# Antibody edits at the interface with a thioredoxin family protein

The target is a thioredoxin family protein from Actinomycetes.

Target sequence: MTATVQFDVFTSAFCGACTRTRAVLARAAEYIPGSTVVEHPIETEPDLAESLGIASTPTVIVRDSTGAEALRLTGVPNVHHVLAAGVRVLEQAPPHVPSP

Starting antibody Fv, with heavy chain (HC) and light chain (LC) each numbered sequentially: VH: DVQLQESGPSLVKPSQTLSLTCSVTGDTRRLSAWSWIRKFPGNRLEYMGYVFYMIYTAYNPSLKSRISITRDTSKNQYYLDLNSVTTEDTATYYCANFRGQYWGQGTLVTVSA VL: DIVLTQSPATLSVTPGNSVSLSCRASQSVGNEFHWYQQKSHESPRLLIKYASTRVSGIPSRFSGSGSGTDFTLSINSVETEDFGMYFCQQSFDANRTFGGGTKLEIK

Predicted complex (target, then binder):
Amino acid sequence: MTATVQFDVFTSAFCGACTRTRAVLARAAEYIPGSTVVEHPIETEPDLAESLGIASTPTVIVRDSTGAEALRLTGVPNVHHVLAAGVRVLEQAPPHVPSP
Amino acid sequence: DVQLQESGPSLVKPSQTLSLTCSVTGDTRRLSAWSWIRKFPGNRLEYMGYVFYMIYTAYNPSLKSRISITRDTSKNQYYLDLNSVTTEDTATYYCANFRGQYWGQGTLVTVSA
Amino acid sequence: DIVLTQSPATLSVTPGNSVSLSCRASQSVGNEFHWYQQKSHESPRLLIKYASTRVSGIPSRFSGSGSGTDFTLSINSVETEDFGMYFCQQSFDANRTFGGGTKLEIK
Repeated sequence: MTATVQFDVFTSAFCGACTRTRAVLARAAEYIPGSTVVEHPIETEPDLAESLGIASTPTVIVRDSTGAEALRLTGVPNVHHVLAAGVRVLEQAPPHVPSP
Repeated sequence: DVQLQESGPSLVKPSQTLSLTCSVTGDTRRLSAWSWIRKFPGNRLEYMGYVFYMIYTAYNPSLKSRISITRDTSKNQYYLDLNSVTTEDTATYYCANFRGQYWGQGTLVTVSA
Repeated sequence: DIVLTQSPATLSVTPGNSVSLSCRASQSVGNEFHWYQQKSHESPRLLIKYASTRVSGIPSRFSGSGSGTDFTLSINSVETEDFGMYFCQQSFDANRTFGGGTKLEIK
């Protein structure tokens, strides 16, 4: 498993939607070996949030193995949404044709 | 190039289990997702469900009590089992990758007494 | 389930003319929306992904538009190889339903 997917979740304090999103990301990550979830509270990282144009919380930025943003999810995702985002990132790389 | 091919019986009797295999060549990514779709007479497409990686599945609710989609990564194959079939399950069955870029040729399965 | 309603069911056109096919979702799907073509005796072919992104190798006469609940596939200057069935699909829900299809046929 050499491909990677990173989920950068932007959150705010006292945010029930952020709590639900955090839980969904934790569940989805169990199905995506090698994925990472990194939380970015906008209160402690306001310059990062501004530079990325974060307009609402929660927002999940989905990044490929180079660190480039492939897409973003706004609102509370379900597990299907997160898994689908992961597949989309993996399809940016060409299919691997290895020997077993 | 990625290629998908369905295999299995073309005729199944009512109440039996329909079992199909999708063989994938040219794509051995373990972190991938694969779907089954069927086309009924009259050109109606129905999404049946998908399997993600090893064990996560999601199914069409109308089939949930009868369907199972599984994967064998060592053979690079994934499978459809549809239990308790009726003549209404007569359709052309396709396997496809999750995002629909690659499809098998389709296999017609007739359910008939 | 998210129901996709395609209209018209059949569209007759003379080659060279332009057409638009409509698909309406019963609830918002954002841009999680795709168009497929299926000709006789062939498997479905993905034309447009994410509402408006043409798949590599698909002729530029095909374009998609819309978001949320109302989506349109446009074919400028229909060619004889374009006749067949067209299906919309949403991928917002895990049950990734298809529309009922529009048959594009020669007038």

Every structure described here, and every gain, loss or lack of change in binding, is computed rather than measured.

## The loops around target His80 and Arg88

HC Arg99 lies against target Val87, Arg88 and Glu91 and forms a salt bridge with the glutamate, while LC Arg96 grazes target His80. In which direction, if any, does binding move with HC R99K and LC R96N?

Predicted binding shows no real change, so the starting sequence remains the working design. HC Lys99 still meets target Val87 and Glu91, and LC Asn96 still grazes target His80. The salt bridge is gone, but so is the close approach to the positive target Arg88, and these effects may cancel.

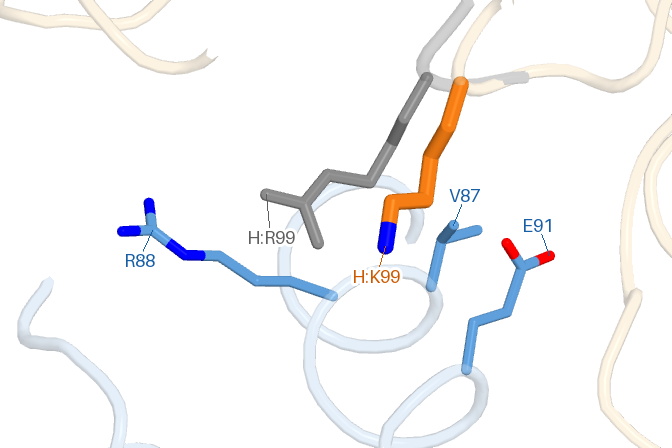
HC R99K, with the old side chain in gray, the new one in orange, and target Val87, Arg88 and Glu91 in blue. Here and below, any dashes link polar atoms that lie close in one sampled model; the description keeps to bonds found in a majority of the models.

HC Tyr56 rests on target Tyr31, Val79 and Leu83, and LC Ser91 makes a backbone hydrogen bond to target His80. Will the target be bound less tightly after HC Y56P and LC S91K?

Yes, far less tightly by prediction, and neither edit is kept. The mutant cannot be placed reliably on the target, so its contacts are unknown. Proline removes an aromatic surface and may distort its loop, while lysine may crowd the interface; either could be responsible.

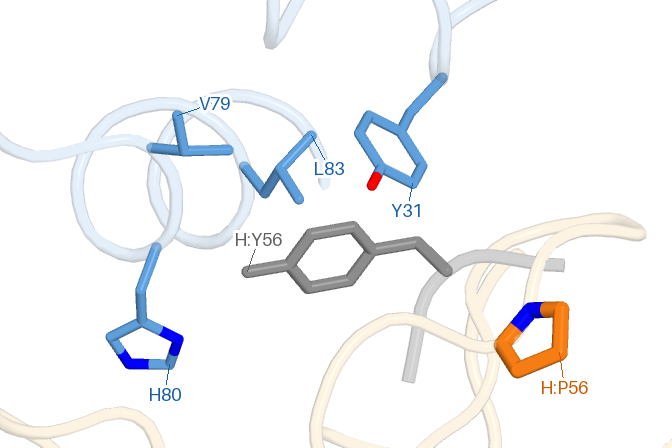
HC Y56P with target Tyr31, Val79, H80 and Leu83.

## HC CDR2 and its surroundings

HC Tyr53 leans on target Pro33. How does HC Y53N affect the thermodynamic favourability of binding?

Computed favourability goes up, and the edit enters the working design. HC Asn53 hydrogen-bonds to the backbone of target Tyr31. Elsewhere, HC Leu31 gains contact with target Glu91, while HC Val2, Asp27 and Arg29 leave target Pro95. A short polar side chain probably suits this accessible stretch of backbone better than a large ring does.

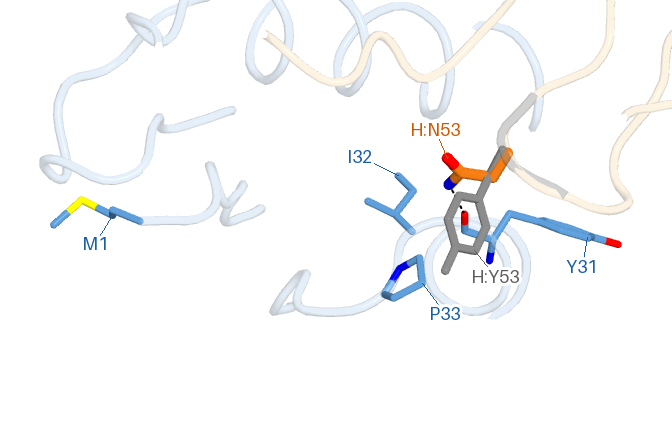
HC Y53N with target Tyr31, Ile32 and Pro33.

HC Phe52 sits among target Tyr31, Ile32, Leu83 and Val87. Which way, if at all, does binding shift in the HC F52Y mutant?

Modelled binding stays about the same, and phenylalanine is retained. HC Tyr52 meets the same residues, although HC Arg29 loses a hydrogen bond to the backbone of target Glu91. The ring seems to be what this hydrophobic patch needs, with the hydroxyl adding little.

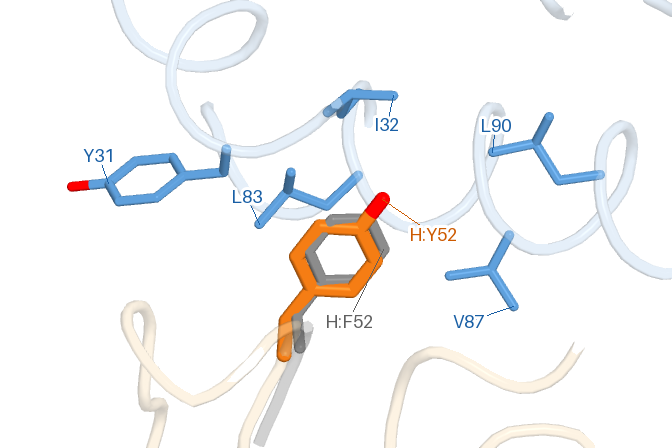
HC F52Y with target Tyr31, Ile32, Leu83, Val87 and Leu90.

HC Tyr50 both presses against target His80 and hydrogen-bonds to it. Is the target held less tightly after HC Y50N?

Yes, the predicted hold is much weaker, and the edit is dropped. HC Asn50 makes no lasting target contact, presumably because it is too short. HC Phe52 also loses target Tyr31 and Ile32, and HC Arg29 its bond to target Glu91, suggesting that the tyrosine helps seat the wider interface. New contacts from HC Arg30 to target Ala93 and Pro94 do not compensate.

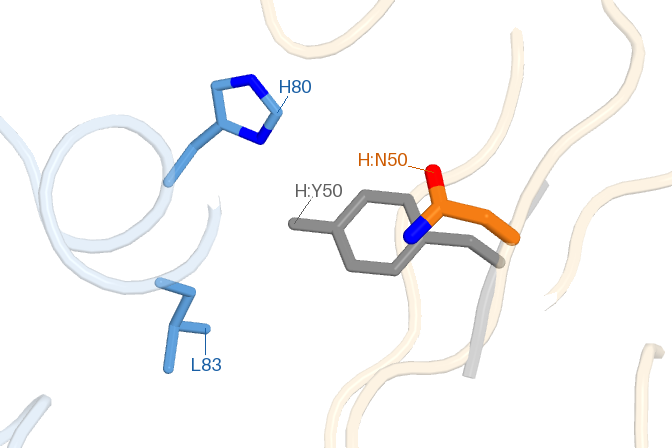
HC Y50N with target His80 and Leu83.

HC Ile55 lies against target Tyr31, whereas LC Asn31 has no consistent partner on the target. What happens to the favourability of binding with HC I55T and LC N31D?

It is predicted to rise, and both edits are carried forward. HC Thr55 only brushes target Tyr31, but LC Asp31 and its neighbour LC Glu32 now form salt bridges with target Arg88. This charge pairing is a plausible source of the gain, though neither edit is tested alone.

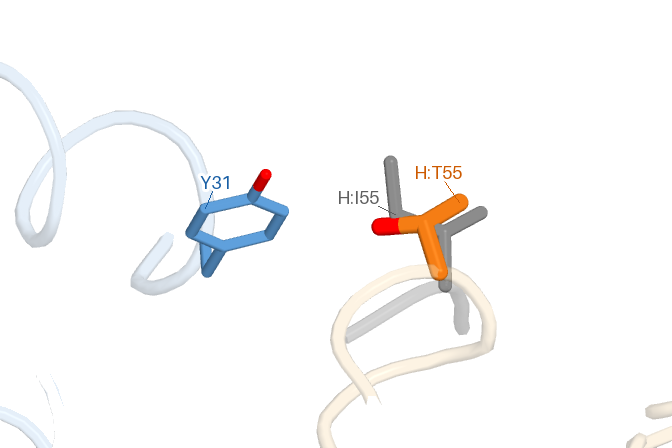
HC I55T with target Tyr31.

## The target helix from His80 to Glu91

HC Leu31 rests against target Glu91. In which direction, if any, does HC L31V move binding?

Binding is expected to deteriorate, so the working design is unchanged. HC Val31 scarcely reaches target Glu91, probably because valine is a carbon shorter.

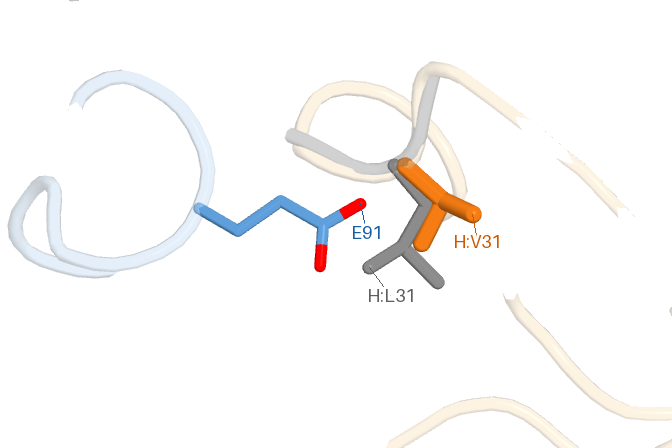
HC L31V with target Glu91.

HC Phe98 covers target His80, Ala84 and Val87, while LC Phe92 lies against target His81 and makes a backbone hydrogen bond to it. Will binding be looser after HC F98A and LC F92T?

Yes, far looser in the prediction, and both edits are discarded. No dependable bound arrangement emerges. Removing both rings probably strips much of the surface that fits the helix, though this mutant cannot apportion the loss.

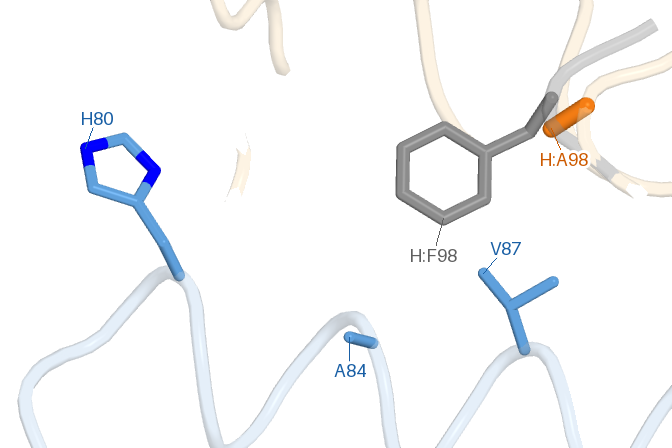
HC F98A with target His80, Ala84 and Val87.

HC Phe52 occupies the patch formed by target Tyr31, Ile32, Leu83 and Val87. How is the favourability of binding affected by HC F52W?

Computed favourability falls sharply, and phenylalanine stays. HC Trp52 hydrogen-bonds to the backbone of target Tyr31 and touches the same patch except for Ile32. Since tyrosine is tolerated here, the larger double ring is probably a poor fit, for which a new hydrogen bond cannot make up.

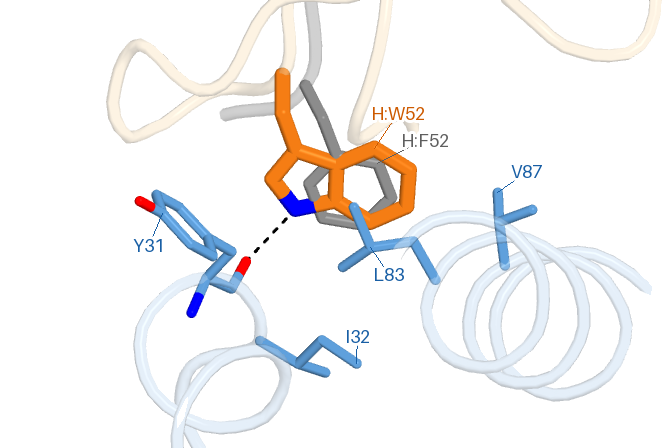
HC F52W with target Tyr31, Ile32, Leu83 and Val87.

HC Ser32 only skims target Val87, Leu90 and Glu91, and LC Phe92 holds target His81 through close contact and a backbone hydrogen bond. Which way, if any, does binding go with HC S32N and LC F92T?

Predicted binding deteriorates, and neither edit is adopted. HC Asn32 hydrogen-bonds to target Glu91 through both backbone and side chain, but HC Leu31 loses that residue. LC Thr92 keeps only the backbone bond to target His81. The lost nonpolar contacts may outweigh the new bonds, which must compete with water.

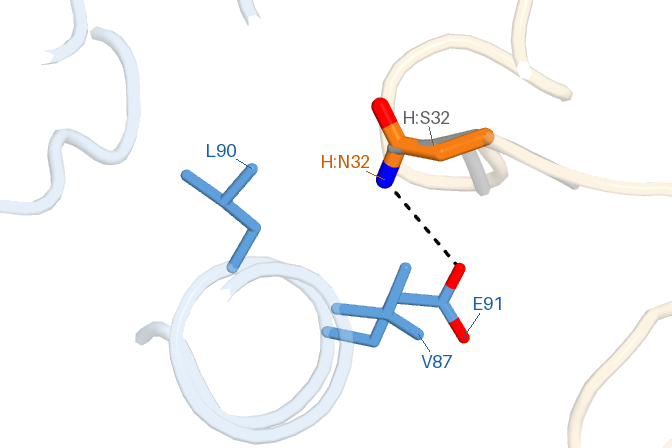
HC S32N with target Val87, Leu90 and Glu91.

The small HC Ser32 makes only glancing contact with target Val87, Leu90 and Glu91. Will the target be bound less tightly after HC S32L?

No, about equally tightly according to the prediction, and the edit is not carried forward. HC Leu32 settles against target Pro33 and Val87, while HC Leu31 loses contact with target Glu91. One hydrophobic side chain may simply gain what its neighbour gives up.

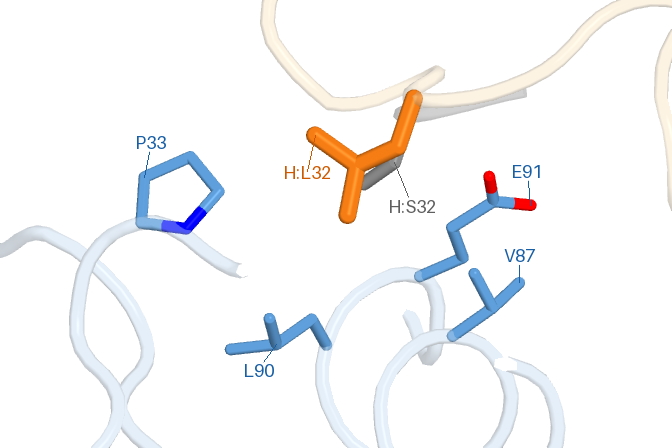
HC S32L with target Pro33, Val87, Leu90 and Glu91.

The ring of HC Phe98 spans target His80, Ala84 and Val87. What does HC F98M do to the thermodynamic favourability of binding?

Modelled favourability goes down, so the working design keeps phenylalanine. HC Met98 manages only a faint contact with target His80. Methionine is hydrophobic too, but its thin, flexible chain apparently cannot replace a broad ring on this helix face.

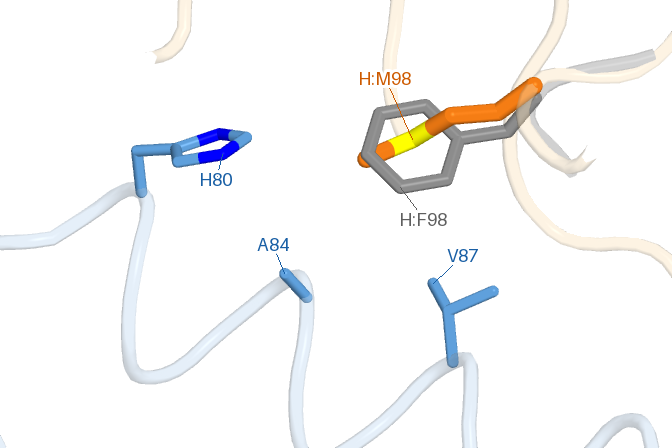
HC F98M with target His80, Ala84 and Val87.

HC Asn53 hydrogen-bonds to the backbone of target Tyr31, and HC Phe98 contacts target His80, Ala84 and Val87. In which direction, if any, does binding change with HC N53S and HC F98V?

It is predicted to deteriorate greatly, and the mutant is set aside. Its position on the target is too uncertain for contacts to be read. Serine may fall short of the backbone and valine may leave a gap at the helix, but their effects cannot be separated.

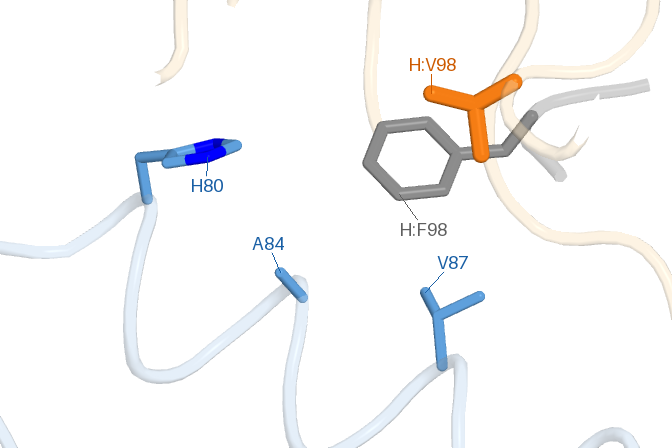
HC F98V with target His80, Ala84 and Val87.

## HC CDR1 and the end of the target helix

HC Ser32 lightly touches target Val87, Leu90 and Glu91, while HC Met54 has no regular target contact. Is the target held less tightly after HC S32L and HC M54K?

No, it is expected to be held more tightly, and both edits join the working design. HC Leu32 nestles against target Pro33, Val87 and Leu90 and makes a backbone hydrogen bond to target Glu91. Because HC S32L alone is neutral, HC M54K appears to matter, at least alongside it. Yet HC Lys54 has no stable target partner, so the contacts do not explain how it helps.

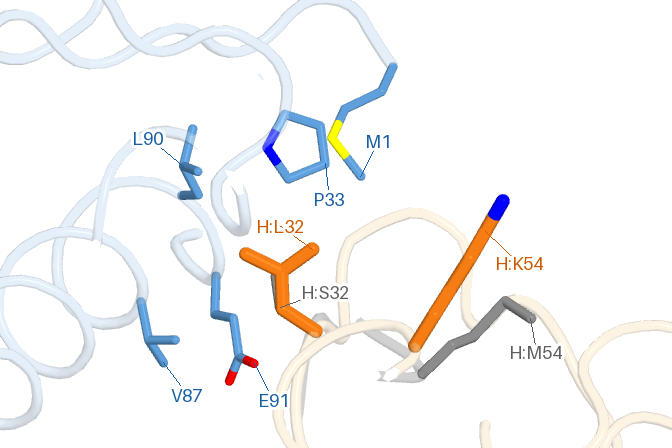
HC S32L and HC M54K with target Pro33, Val87, Leu90 and Glu91.

HC Leu31 lies against target Glu91, and LC Arg96 now rests on target His80. How do HC L31R and LC R96K affect the favourability of binding?

Computed favourability rises, and both edits are kept. HC Arg31 maintains contact with target Glu91, while LC Lys96 only grazes target His80 and HC Phe98 leaves it. HC Arg29 gains a hydrogen bond to the backbone of target Leu90, HC Asn53 moves against target Tyr31, and HC Arg99 against target Arg88. A long, positive side chain may suit the glutamate, but no salt bridge appears, and either edit could drive these adjustments.

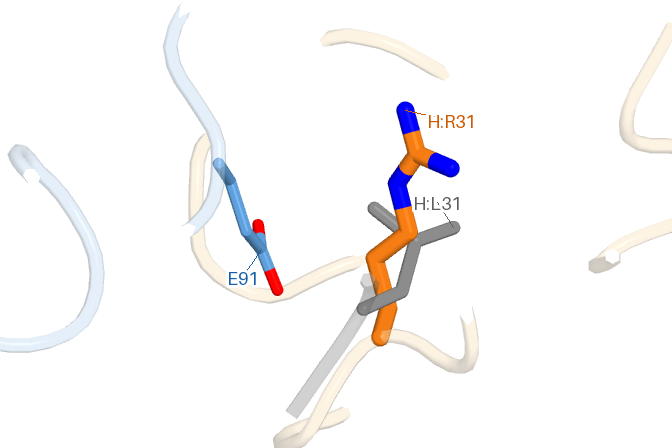
HC L31R with target Glu91.

## The whole interface

The best design overall carries HC L31R, S32L, Y53N, M54K and I55T with LC N31D and R96K. It is predicted to bind far better than the starting antibody, and its interface is modelled with confidence.

Final sequence: VH: DVQLQESGPSLVKPSQTLSLTCSVTGDTRRRLAWSWIRKFPGNRLEYMGYVFNKTYTAYNPSLKSRISITRDTSKNQYYLDLNSVTTEDTATYYCANFRGQYWGQGTLVTVSA VL: DIVLTQSPATLSVTPGNSVSLSCRASQSVGDEFHWYQQKSHESPRLLIKYASTRVSGIPSRFSGSGSGTDFTLSINSVETEDFGMYFCQQSFDANKTFGGGTKLEIK

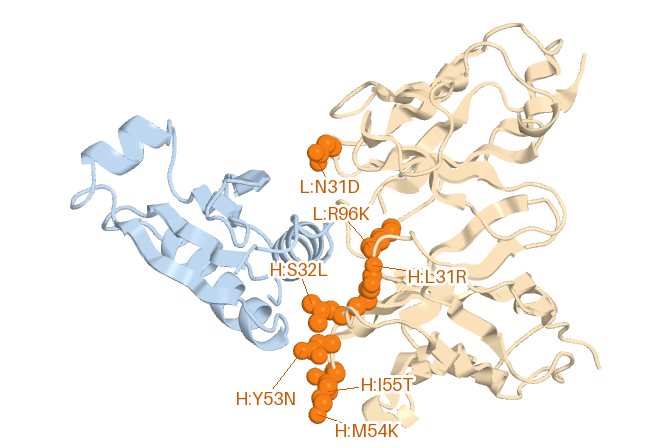
The final complex, with the target in pale blue, the binder in pale orange, and side chains that differ from the start as orange spheres.

The predictions favour an aromatic core: HC Tyr50 at target His80, HC Phe98 over target Ala84 and Val87, and phenylalanine or tyrosine at HC position 52 against target Tyr31, Ile32, Leu83 and Val87. HC Tyr56 and LC Phe92 also look worth preserving, although they are changed only in paired edits.

Around that core, they favour HC Asn53 for bonding to the backbone of target Tyr31. With less certainty about individual contributions, they also favour acidic LC residues 31 and 32 facing target Arg88, a long side chain at HC position 31 reaching target Glu91, and hydrophobic HC Leu32 accompanied by HC Lys54.

They argue against removing the rings at HC positions 50 and 98, enlarging HC Phe52 to tryptophan, or shortening HC residue 31 to valine. Extra hydrogen bonds are not expected to rescue a design that gives up its close nonpolar fit.